User: A loop tyrosine sits among the acidic, basic and hydrophobic residues of this site on VapC, a tRNA(fMet)-specific endonuclease from Burkholderiales.

The target sequence is: MTELVPGIVLDTNIVLDLLVFKDPLTLPLCEALETGQLRWLSTDAMREELDRVLAYPQIAKRLAFYGLDPQDVLAARDAWVLTVDPAPKAPVTCKDPDDQRFIDLAVAHRCLVLSKDHAVLSMAKRLLALGASARAAI

The starting minibinder is: GRNRILYDYFIRISREYGVAVEIGDGEYTFSDPDPEVYRLAREAYKYRKTDPERFERAFEELQDLLRAR

Modelled complex:
């Protein structure tokens, strides 16, 4: 079945900006997710990474300062995410191997990946050639 | 990875607490009237890729110092 709602892939830093820091640059993203204009595609491995990141001492201190429980952050993610299978390796390689899985997923689903990482953003033209795209914000 | 996640957060918290953080010639520069803030920010930046333990220690000390002011 062809999906009518375009997908979007978020790297872990963007997820933190959206769900923890409430960065104003993510306000259009937040609206698009709330209104169903974009589908947030993610995998179980990406959820596991977020779970680990929320436990980093520096991040955990910030969550405690906000009065946020890491499980509330994970639940907010789970309410929006469409969980999909991991994608095979795309025919392009990110210089940051930790970001390869986000690239792979965006290429497989021919959608936008959001990332602030220069290693990802520098691939924008190659991603366009594969039917995907990379930006820091929508 | 862990280093990139924490480094991005380090930049964010530095700016939030009023540390001047600018990108020039492909490098981040930090300034603050408190020399200890400057020292900790420079140390964290220096080791961000090569020594995770030094990076994390400097960042935690900076975070604690900034929260106190």

How do they fit together?

Model: That tyrosine is target Y56, which meets R2, I5 and L6 on the binder's first helix. On the same helix, R4 forms salt bridges with target D11, D96, D99 and D117, while the third helix lies against target Q58 and K61. All structures and outcomes here are computed predictions, not laboratory measurements.

User: What does R2P do in the first trial?

Model: R2P ranks worse than the start, which remains the parent sequence, the design each mutation is made in and compared with. Binder R2 rests against target Y56, whereas the proline variant has no reliable placement. Losing the long, positive side chain may be the cost.

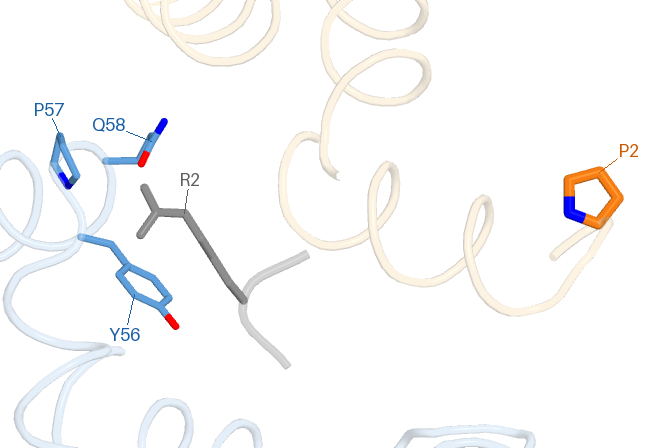
R2P is overlaid on the earlier pose, with the old side chain gray, the new one orange and target Y56, P57 and Q58 blue. Here and below, any dashes link polar atoms that lie close in one sampled model; the text goes by what most predictions agree on, which may be fewer bonds.

User: What about R2V together with E60W?

Model: Predicted binding is reduced, so neither is kept. The pair replaces the arginine against target Y56 and the third-helix glutamate against target Q58. The resulting complex is uncertain, and the two effects cannot be separated.

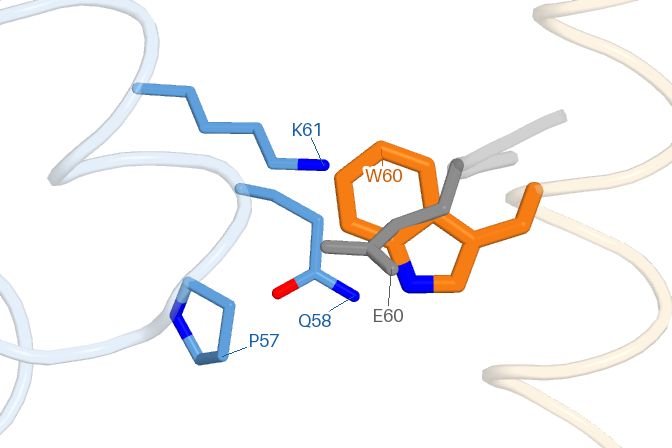
E60W is shown with target P57, Q58 and K61.

User: How does R12I fare?

Model: R12I is predicted to be deleterious. On the first helix, R12 pairs with target D17 and D23 and leans on F21, though it also sits near the like-charged K116. No dependable pose emerges with isoleucine, but the result suggests that the salt bridges outweigh that repulsion.

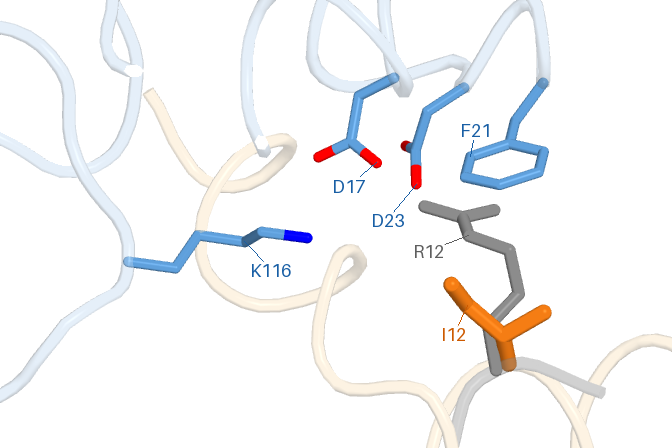
R12I is laid onto the earlier pose beside target D17, F21, D23 and K116.

User: And G1H with E60L?

Model: This pair ranks better and becomes the parent sequence. At the binder's N-terminus, G1 makes a backbone hydrogen bond to target D98, while H1 hydrogen-bonds to E49 and lies against both acids. L60 extends the glutamate's contact with target Q58 to P57 and K61, and binder E56 gains a backbone hydrogen bond to Q58. Leucine plausibly suits the proline ring and neighbouring side-chain carbons, but neither mutation is tested alone.

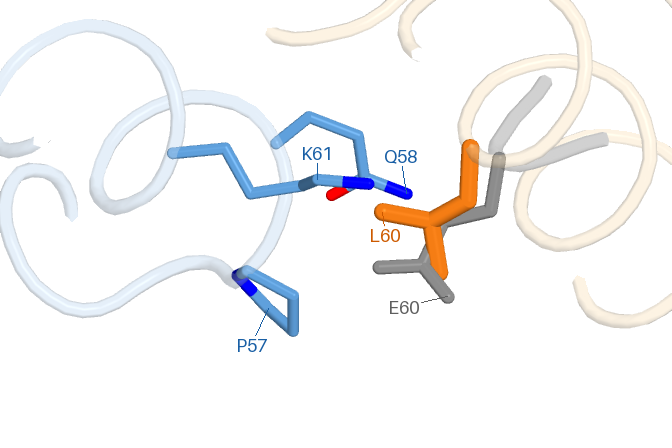
E60L is shown beside target P57, Q58 and K61.

User: What does Q63S do to that parent sequence?

Model: Q63S ranks far worse. From the third helix, Q63 nestles against target Q58 and hydrogen-bonds to its backbone. Serine is also polar but probably too short to span the gap, although the variant's position is unresolved.

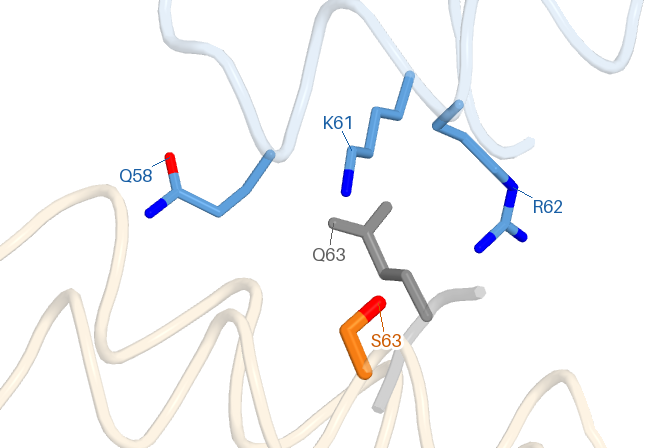
Q63S appears with target Q58, K61 and R62.

User: How about I5K?

Model: Predicted binding is greatly reduced. Binder I5 fits against target T12, V53 and Y56, a largely nonpolar surface. The lysine variant cannot be placed with confidence, and a likely problem is putting a charge where it would be shielded from water.

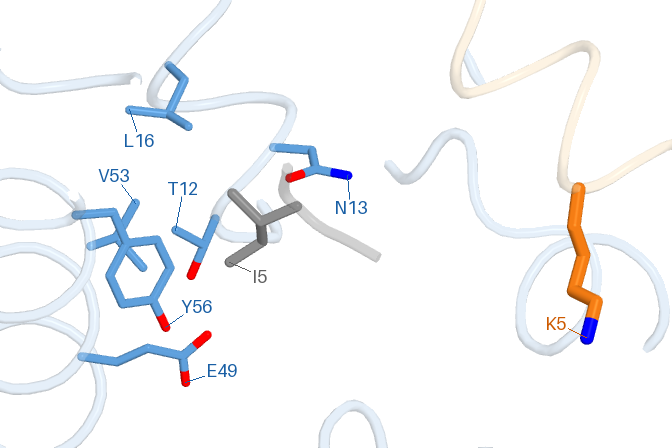
I5K is overlaid on the earlier pose among target T12, N13, L16, E49, V53 and Y56.

User: And I5T combined with E56L?

Model: The combination ranks far worse, with no trustworthy pose. Threonine is branched like isoleucine but smaller and more polar, so it may cover target T12, V53 and Y56 poorly. Binder E56, with its backbone hydrogen bond to target Q58, changes too and could share the blame.

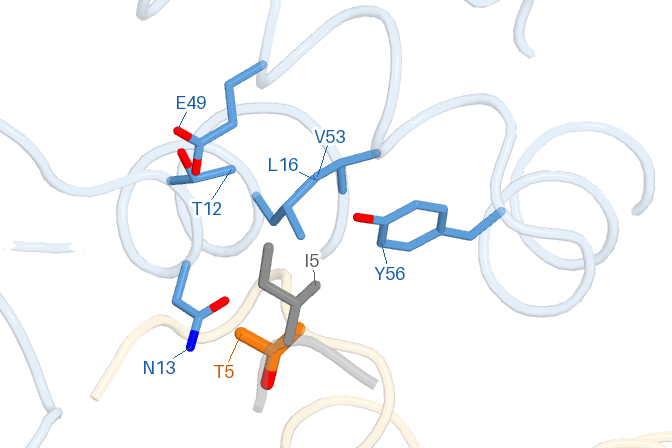
I5T is laid onto the earlier pose among target T12, N13, L16, E49, V53 and Y56.

User: What happens with E16K?

Model: E16K is predicted to be strongly deleterious. E16, on the first helix, forms a salt bridge with target R62. Lysine would presumably turn that attraction into repulsion, though the new geometry is uncertain.

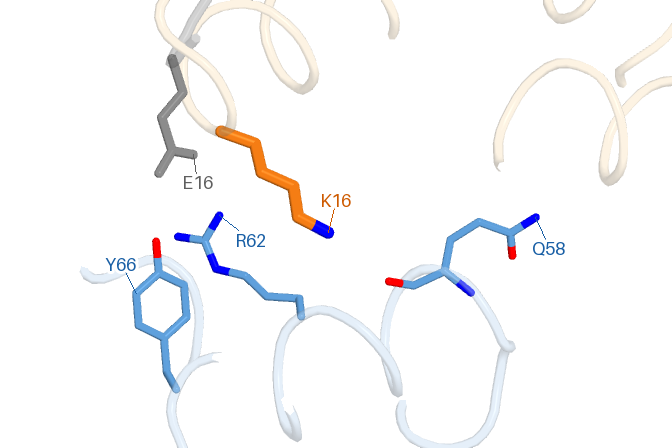
E16K is superimposed on the earlier pose with target Q58, R62 and Y66.

User: What about R2F?

Model: R2F ranks far worse and has no well-defined binding mode. An aromatic ring might seem a natural partner for target Y56, but it apparently cannot replace the arginine's flexible reach or charge.

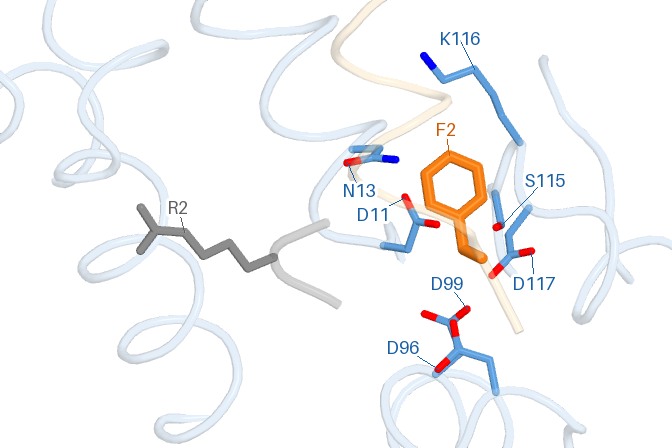
R2F is overlaid on the earlier pose, with target D11, N13, D96, D99, S115, K116 and D117 drawn.

User: And H1S?

Model: H1S ranks far better and joins L60 in the parent sequence. Histidine hydrogen-bonds to target E49 and rests on E49 and D98, whereas serine only grazes D98. The contacts do not explain the gain.

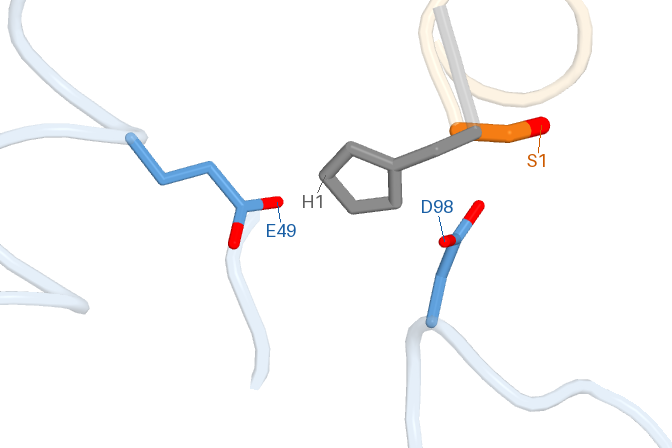
H1S is shown with target E49 and D98.

User: How does R2G compare?

Model: Predicted binding is sharply reduced. Glycine leaves no side chain to meet target Y56, and the variant has no settled pose. Its flexibility may also loosen the start of the first helix.

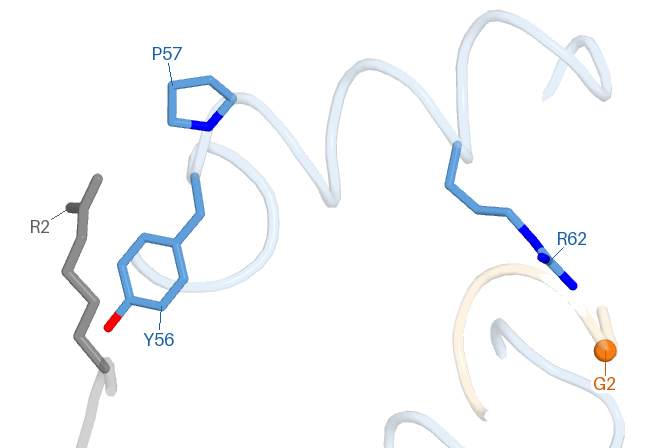
R2G is laid onto the earlier pose with target Y56, P57 and R62.

User: And R2E?

Model: R2E ranks far worse. The glutamate gives up target Y56 and merely brushes D98, and binder I5 loses its own contact with Y56. A negative charge probably suits this acidic region poorly, though the losses with neutral replacements suggest that repulsion is not the whole explanation.

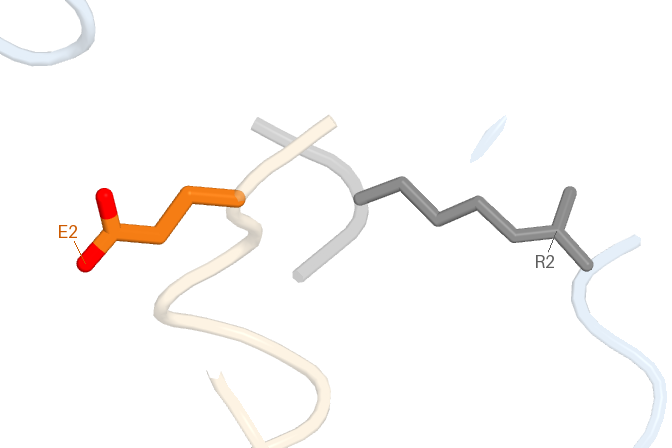
R2E is shown with the old binder laid onto the new pose.

User: What does R67F do?

Model: Predicted binding is greatly improved, and R67F is carried forward. On the third helix, R67 touches target F65 but sits close to the positive R62. Phenylalanine keeps the F65 contact and also lies against target K61 and R62. The gain plausibly comes from removing repulsion while setting a ring against an aromatic neighbour and the carbon stems of basic side chains.

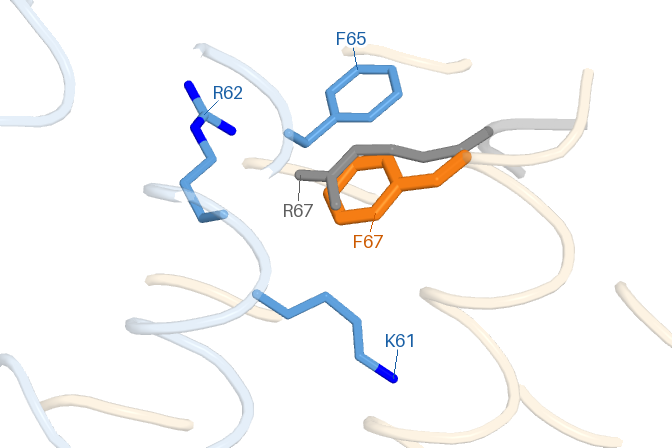
R67F is shown with target K61, R62 and F65.

User: What about F67Y?

Model: F67Y ranks worse, so phenylalanine stays. Tyrosine meets the same target residues, K61, R62 and F65. Elsewhere, binder D8 loses both a salt bridge to target K116 and an unfavorable approach to D17. The added hydroxyl may be unwelcome, but the contacts give no clear cause.

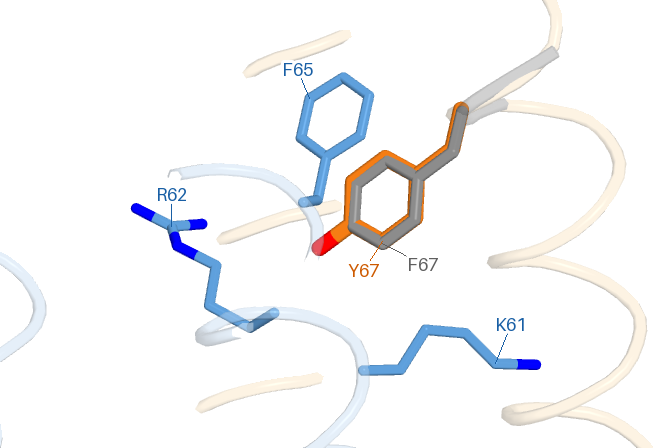
F67Y appears beside target K61, R62 and F65.

User: How does Y17I fare?

Model: Y17I is predicted to be deleterious. Y17, on the first helix, only skims target F65, and isoleucine makes no consistent contact. So faint an interaction hardly explains the loss, which might instead involve the binder's own packing.

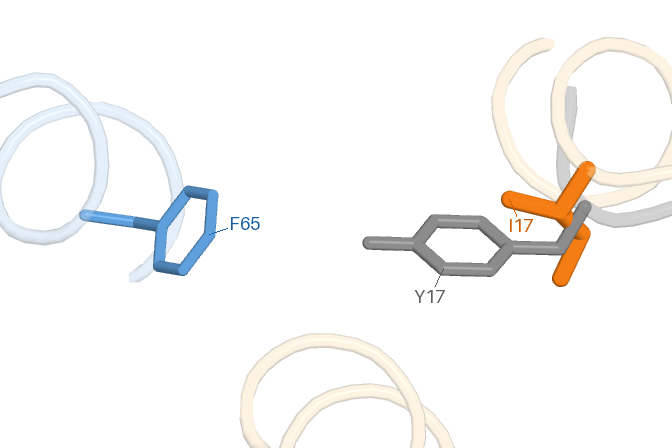
Y17I is shown with target F65.

User: And R2N together with F67N?

Model: This trial ranks far worse. N2 leaves target Y56 for a glancing contact with D98, while N67 keeps F65 but no longer covers K61 or R62. Binder L60 gains a backbone hydrogen bond to target K61, and binder D8 loses its K116 salt bridge and its proximity to D17. Both asparagines give up packing, so either or both may be responsible.

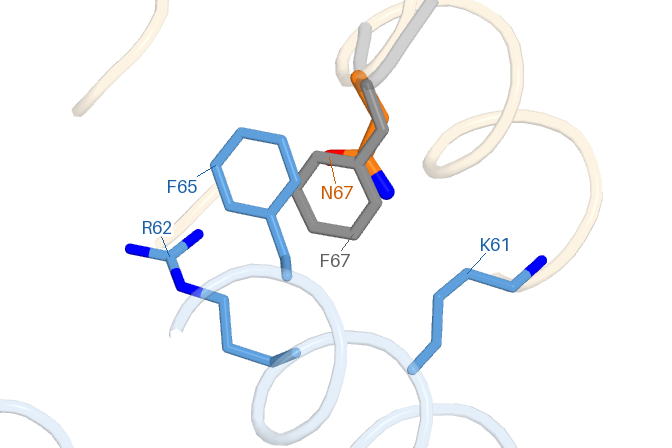
F67N is shown beside target K61, R62 and F65.

User: Which design ranks highest overall?

Model: The one carrying G1S, E60L and R67F, which ranks far better than the start and has a confidently predicted interface.

Its sequence is: SRNRILYDYFIRISREYGVAVEIGDGEYTFSDPDPEVYRLAREAYKYRKTDPERFERAFLELQDLLFAR

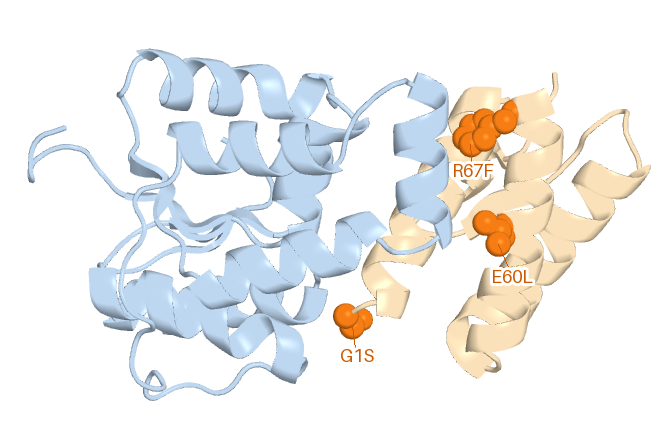
The final complex has the target pale blue, the binder pale orange and the side chains changed by G1S, E60L and R67F as orange spheres.

User: What does this target want from a binder?

Model: The predictions favor a first helix with matched charges around a nonpolar centre: R2 against target Y56, I5 on T12, V53 and Y56, R12 facing D17 and D23, and E16 facing R62. Binder R4, L6, D8 and Y9 also form this face, though no trial varies them.

On the third helix, they favor the reach of Q63 to the target's Q58 backbone and phenylalanine at 67 against K61, R62 and F65. Leucine at 60 fits beside target P57, though its benefit is not isolated, and the contacts of binder F59 and D64 are untested. Serine is preferred to histidine at position 1, and tyrosine to isoleucine at 17.

They argue against replacing R2, putting charge or polarity at 5, removing the charge at 12, reversing it at 16, shortening 63, or placing a positive or more polar side chain at 67.